# Editing a minibinder against a Streblomastix strix U-box domain-containing protein

Target, the U-box domain-containing protein or a domain of it: MNEGFICPITQEIMVDPVIAEDGISYEREAIVDWLKVNKTSPITRQRMSGRLQPDLELKKKIEYKN

Starting binder: MKKKKKKKARRKAEKRNKILLPAMEALYINFLKTDGDKEDKEFVAEKFKKLEEYYDSGQYEEFRELYREFRRFLRRRRR

In silico complex, binder last:
Amino acid sequence: MNEGFICPITQEIMVDPVIAEDGISYEREAIVDWLKVNKTSPITRQRMSGRLQPDLELKKKIEYKN
Amino acid sequence: MKKKKKKKARRKAEKRNKILLPAMEALYINFLKTDGDKEDKEFVAEKFKKLEEYYDSGQYEEFRELYREFRRFLRRRRR
């Protein structure tokens, strides 16, 4: 299984991956919930905003592979 | 006896759980803010305590299994 397909927060294959300001992709609902309480990256611990961009390239890779 | 592969897997699980515990805490805090049933809040508190126990004792697979189940439970009980 490709580790890049697994959300760091949910520990499951992403369905709606989004890129956060730390450059890391997460499941949208998981990073949104995280950012409601923590204004930091789960990985780097650096502060980041709630700006999220869809990771369409990753979503295509996940859907094609599975 | 000891393999580089096993040590790498342990470090990966430890790093993972350092992310997952605060992620569960975030969901747990949000759950407590609802007008939920007192019995549900006590049940959730017991589960979070169990998760912390697995974290502290280094039971990485039990932690991950409980984390995924508990996360699904909290999400379904949220709107």

All structures and outcomes here are computed predictions, and none has been confirmed by experiment.

## Mutant 1: A23I

Does the binder bind the target better with A23I?

Prediction: Yes, far better. The starting binder cannot be placed reliably on the target, whereas the mutant settles with I23, in helix 1, against target W34 and P42. The larger, branched side chain probably supplies a hydrophobic anchor that alanine is too short to provide. This mutant becomes the reference, the design on which further edits are made and judged.

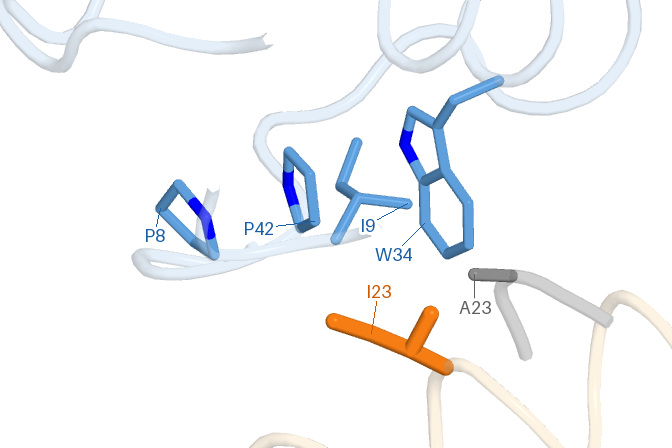
A23I near target P8, I9, W34 and P42, with the old side chain gray, the new one orange and target residues blue. The close-ups each come from a single predicted structure, whose polar contacts are dashed; the discussion ignores those that don't recur across predictions.

## Mutant 2: L27F

Does L27F favor or disfavor binding?

Prediction: It favors binding. L27, a turn further along helix 1, has no consistent partner, but F27 nestles among target I9, D33, W34 and V37. The broad ring seems to fill a largely nonpolar patch. Binder R71 also shifts from target I9 to A30 and gains a salt bridge with D33. L27F joins the reference.

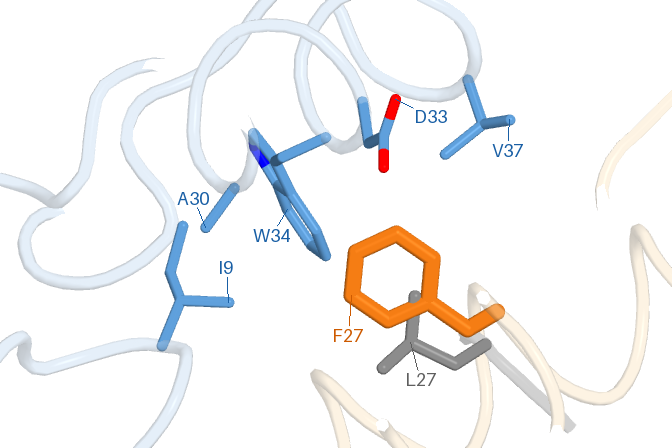
L27F with target I9, A30, D33, W34 and V37.

## Mutant 3: R68N/R72K

Which tag fits R68N/R72K: better, worse or tie?

Prediction: Worse, by a wide margin. In helix 3, R68 hydrogen-bonds to the backbone of target Q11 and lies against Q11 and E12, while the shorter N68 only grazes T10 and Q11. K72 preserves the salt bridge from R72 to target E12.

Elsewhere, binder F27 loses target I9, binder R64 loses its hydrogen bond to target Q11, and binder R71 trades its bridge to target E29 for contact with I9. The contacts cast suspicion on R68N, though this pair cannot separate the edits. Neither is kept.

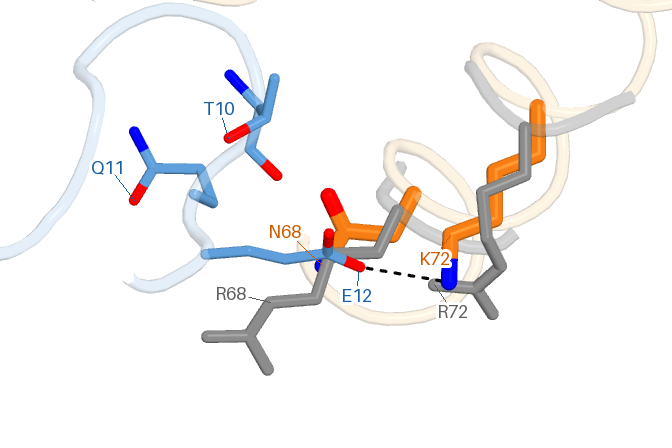
R68N/R72K with target T10, Q11 and E12.

## Mutant 4: R16K

If the reference acquires R16K, which way does binding move?

Prediction: Sharply downward, most likely. R16 in helix 1 rests against target Q11, which the shorter lysine hardly reaches. Binder R78 gains a salt bridge to target E29. These modest changes do not explain so large a drop. R16 stays.

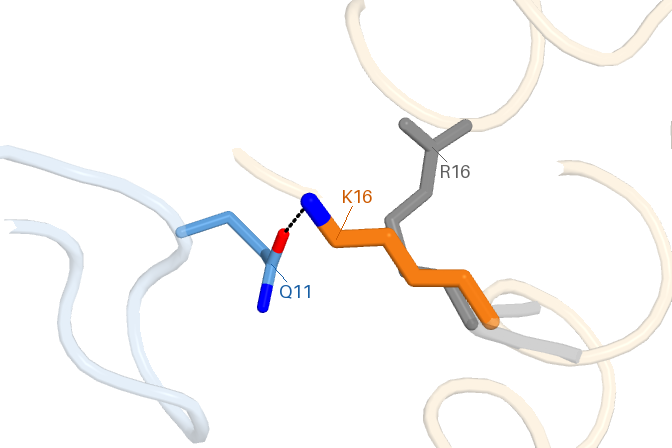
R16K beside target Q11.

## Mutant 5: L20F/F27Y

What is the call on L20F/F27Y: keep, cut or indifferent?

Prediction: Cut; binding worsens greatly. In the reference, L20 meets target Q11 and F27 sits among target I9, D33, W34 and V37. With both helix 1 side chains enlarged, no reliable bound arrangement emerges, so there are no contacts to show which edit does the damage.

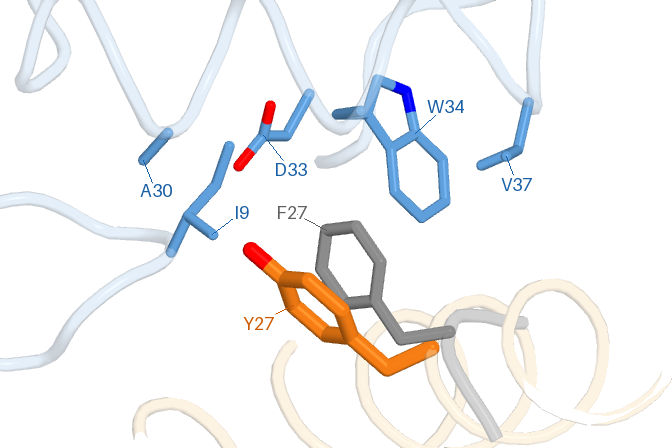
F27Y, with the mutant overlaid on the reference pose, near target I9, A30, D33, W34 and V37.

## Mutant 6: R64K

Does R64K make the binder bind better?

Prediction: No, worse. R64 in helix 3 hydrogen-bonds to target Q11, whereas K64 makes no lasting contact. Since the charge is unchanged, losing touch with Q11 is the likely cost. The reference keeps R64.

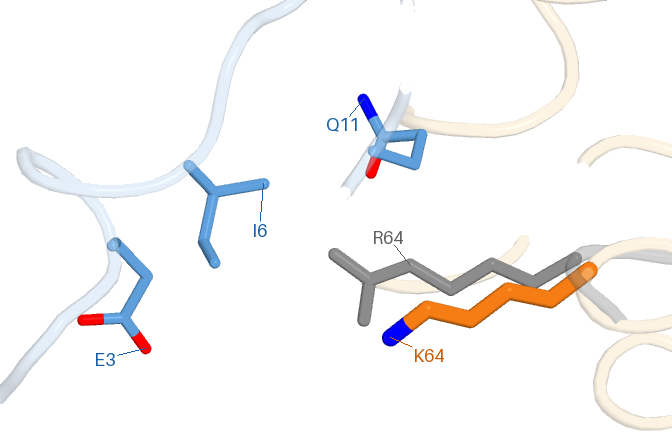
R64K with target E3, I6 and Q11.

## Mutant 7: R71Y

Is binding favored or disfavored by R71Y?

Prediction: It is favored. R71 in helix 3 touches target T10 and A30 and forms salt bridges with E29 and D33. Y71 instead lies against target I9 and T10, and binder R75 loses its packing and bridge with target E29. Covering these loop residues with an aromatic ring apparently outweighs the lost charge pairs, which often contribute little when exposed to water. R71Y enters the reference.

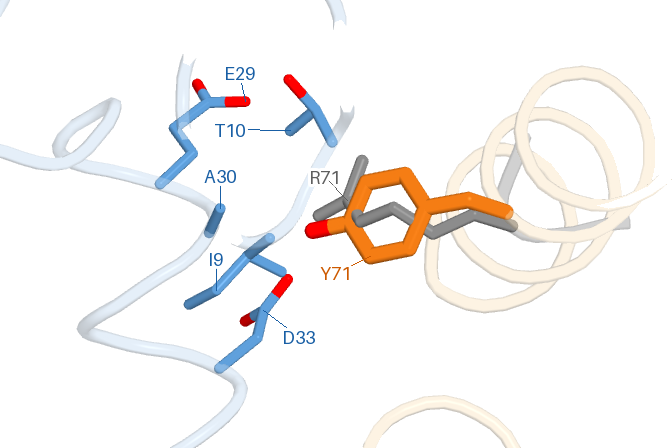
R71Y with target I9, T10, E29, A30 and D33.

## Mutant 8: R16K

With Y71 now in place, is R16K better, worse or a tie?

Prediction: Worse. Here R16 only brushes target Q11, while K16 forms a salt bridge with target E3. Binder R64 loses its own bridge to E3, and binder R75 regains one to target E29. Lysine thus fares worse in both backgrounds, with no shared explanation evident in the contacts. The edit is dropped.

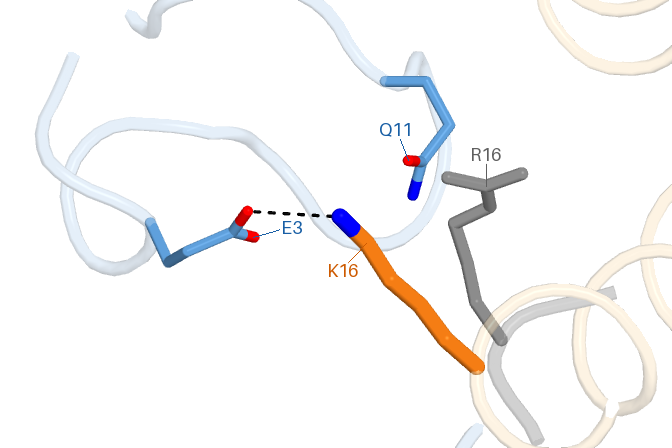
R16K with target E3 and Q11.

## Mutant 9: I19E/L20V

Where does binding go if the reference takes on I19E/L20V?

Prediction: Downward, most likely. Position 19 in helix 1 skims target P42 and I43 with either side chain. L20 rests on target Q11, but the smaller V20 scarcely reaches P8 and Q11.

Binder I23 gains contact with target I9, and binder R75 meets target E29 and hydrogen-bonds to its backbone, yet these gains do not compensate. The cost could be looser packing at position 20, a charge beside nonpolar residues at 19, or both. Neither edit is retained.

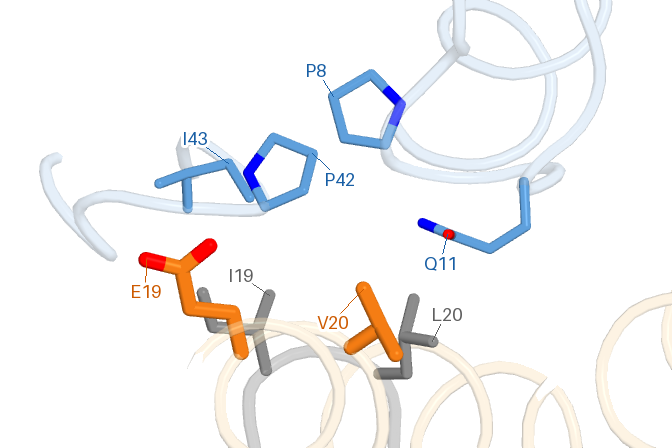
I19E/L20V with target P8, Q11, P42 and I43.

## Mutant 10: F27Y

Keep, cut or indifferent: which applies to F27Y alone?

Prediction: Cut; binding worsens. Y27 holds on to target I9 and W34 but gives up the contacts F27 makes with D33 and V37. Tyrosine adds only a hydroxyl, which suggests that this patch poorly accommodates extra length or polarity at the ring tip.

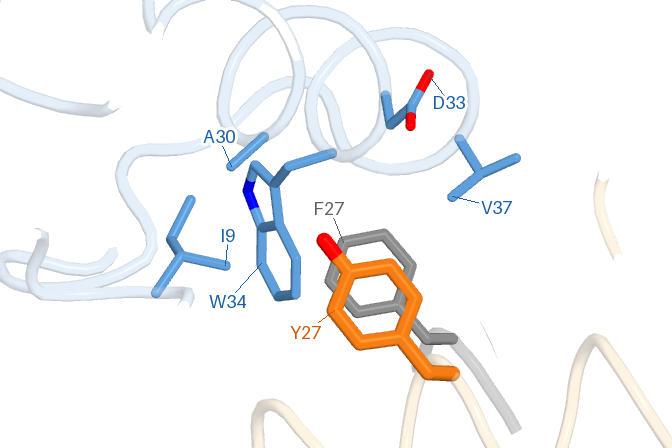
F27Y with target I9, A30, D33, W34 and V37.

## Mutant 11: R78A

Is the target bound better with R78A?

Prediction: No, about the same. R78, at the end of helix 3, lies against target D33 and forms a salt bridge with it; alanine does neither. Binder R75 picks up bridges to target E29 and D33, plausibly covering the loss. The reference is unchanged.

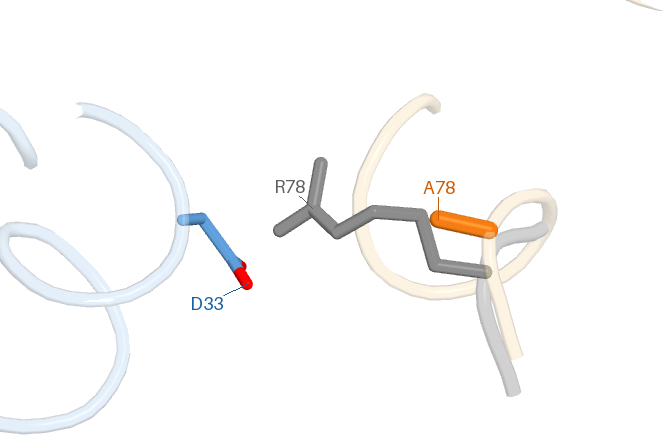
R78A beside target D33.

## Mutant 12: P22E

Does P22E favor binding or disfavor it?

Prediction: It does neither. P22 in helix 1 has only glancing contact with target R45, while E22 forms a salt bridge with it. Target I9 exchanges binder F27 for I23, and binder R75 gains packing and a bridge with target E29. The new charge pairs may only repay the cost of displacing water. P22 stays.

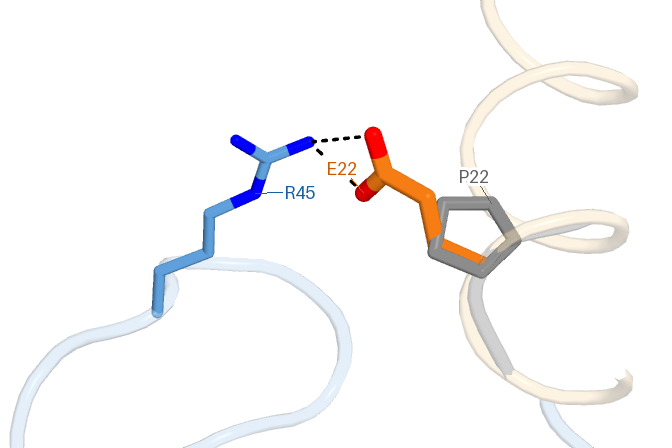
P22E beside target R45.

## Mutant 13: R68N

How should R68N alone be tagged: better, worse or tie?

Prediction: Worse, and greatly so. N68 again only skims target T10 and Q11, giving up arginine's hydrogen bond to the Q11 backbone and its packing against Q11 and E12. Binder R64 also loses its bonds to target E3 and Q11, and binder Y67 its packing against target I9. Arginine's reach appears to seat this whole stretch of helix 3, and the large drop needs no help from R72K. R68 stays.

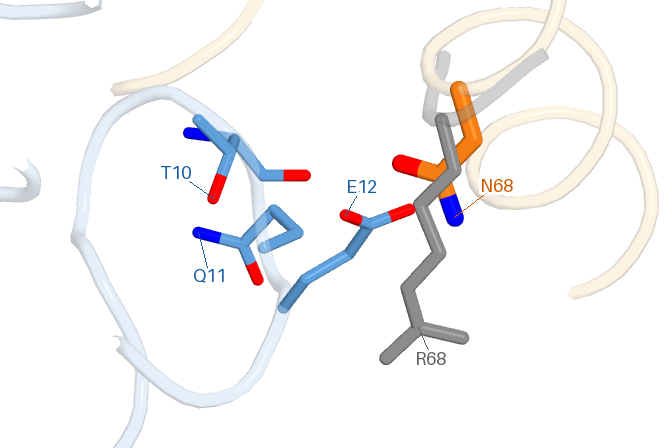
R68N with target T10, Q11 and E12.

## Mutant 14: V44A/R75K

If V44A/R75K is added, in which direction does binding move?

Prediction: Upward, most likely. Position 44 in helix 2 has no regular target partner before or after. In helix 3, R75 hardly meets target E29, whereas K75 bridges both E29 and D33. Better pairing with this acidic patch is a plausible cause, but an indirect effect of V44A cannot be excluded. Both edits pass into the reference.

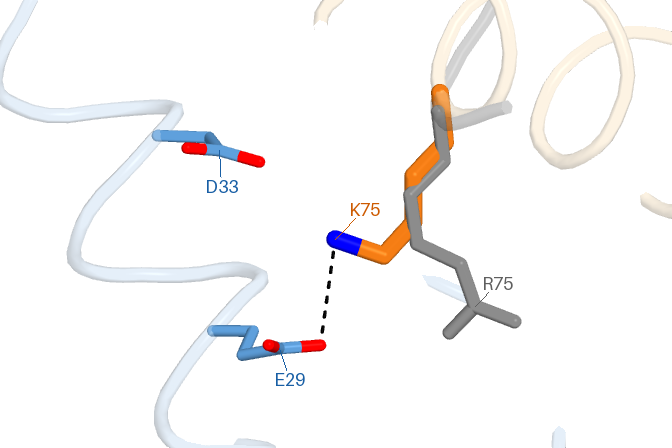
R75K with target E29 and D33.

## Mutant 15: L20Y/R72E

Is L20Y/R72E one to keep, cut or treat with indifference?

Prediction: Cut; binding worsens greatly. Y20 retains leucine's contact with target Q11 and adds P8. E72 loses the salt bridge from R72 to target E12, which pairs with binder R68 instead, and binder R64 loses its bonds to target E3 and Q11. Repulsion between binder E72 and target E12 is a reasonable suspect, though the bulkier Y20 may share the blame.

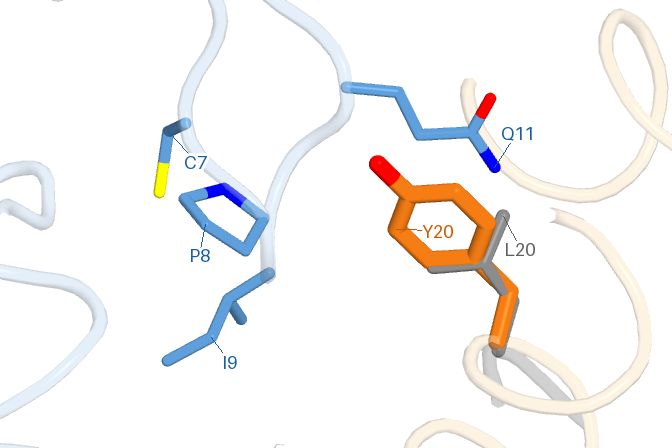
L20Y with target C7, P8, I9 and Q11.

## Mutant 16: R64L

Does binding improve with R64L?

Prediction: No, it is about the same. Leucine forfeits arginine's salt bridge to target E3 and hydrogen bond to Q11, but it leans on Q11, and binder K12 takes over the bridge to E3. Set beside R64K, tested on an earlier reference, this suggests that contact with Q11 matters more here than positive charge. The edit is not adopted.

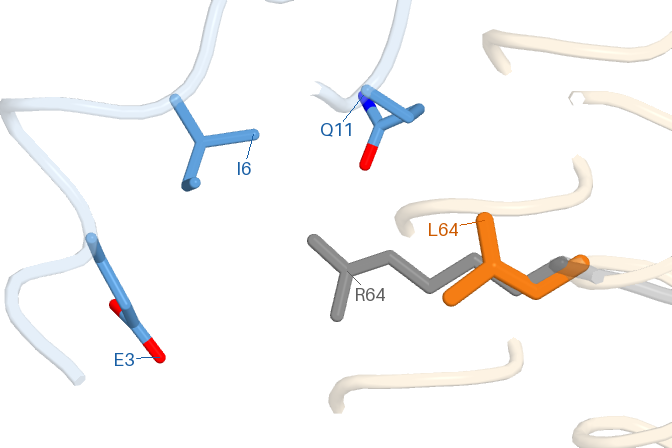
R64L with target E3, I6 and Q11.

## Mutant 17: N30A/E52K

Better, worse or tie: where does N30A/E52K fall?

Prediction: Tie. A30 in helix 1 touches target V37, as N30 does, and position 52 in helix 2 has no persistent target contact with either charge. The interface changes little, and neither edit is carried forward.

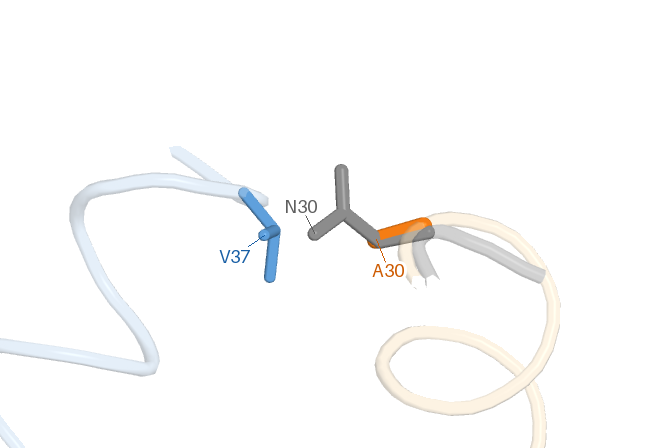
N30A beside target V37.

## Mutant 18: N30A

If the reference acquires only N30A, where does binding move?

Prediction: Probably nowhere; it stays flat. Alanine again preserves the contact with target V37, so the asparagine amide seems dispensable. This also argues against two opposing effects cancelling in the previous pair. The reference keeps N30.

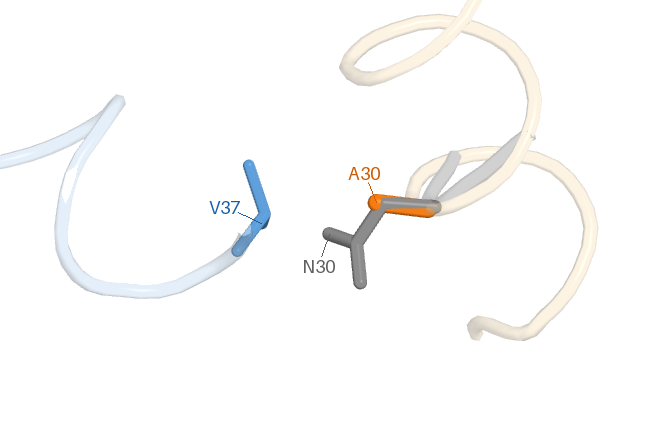
N30A as a single edit, beside target V37.

## The final design: A23I/L27F/V44A/R71Y/R75K

Mutant 14 is the best design overall. It has a confidently modelled interface and is predicted to bind far better than the starting binder.

Final sequence: MKKKKKKKARRKAEKRNKILLPIMEAFYINFLKTDGDKEDKEFAAEKFKKLEEYYDSGQYEEFRELYREFYRFLKRRRR

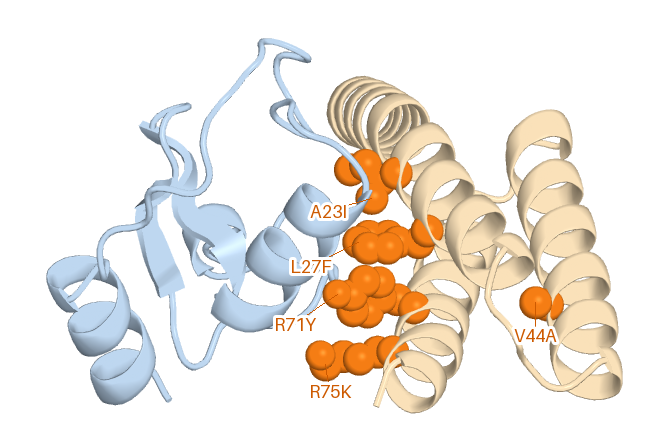
The final complex, with the target pale blue, the binder pale orange and side chains that differ from the start as orange spheres.

## What this target wants from a binder

On binder helix 1, the predictions favor substantial nonpolar side chains around target W34: isoleucine at 23, reaching target P42, and phenylalanine at 27, reaching target I9, D33 and V37. Binder A26 and N30 border this patch, and alanine serves equally well at 30.

On helix 3, they favor close contact with the target loop from I9 to E12. Binder Y71 covers target I9 and T10, while binder Y67 and R68 hydrogen-bond to the loop's backbone. Position 64 accepts arginine or leucine, both of which reach target Q11. Positive side chains complement the nearby acids, with binder R72 facing target E12 and binder K75 facing target E29 and D33, although the gain with K75 is seen only alongside V44A.

The predictions argue against R68N, F27Y and lysine at 16 or 64, even though several of these look conservative. Replacing L20 or making 19 or 72 acidic also looks risky, on evidence from paired edits only. Salt bridges alone are a poor guide: adding one at binder position 22 or removing one at 78 leaves predicted binding flat, while exchanging those at 71 for aromatic packing improves it.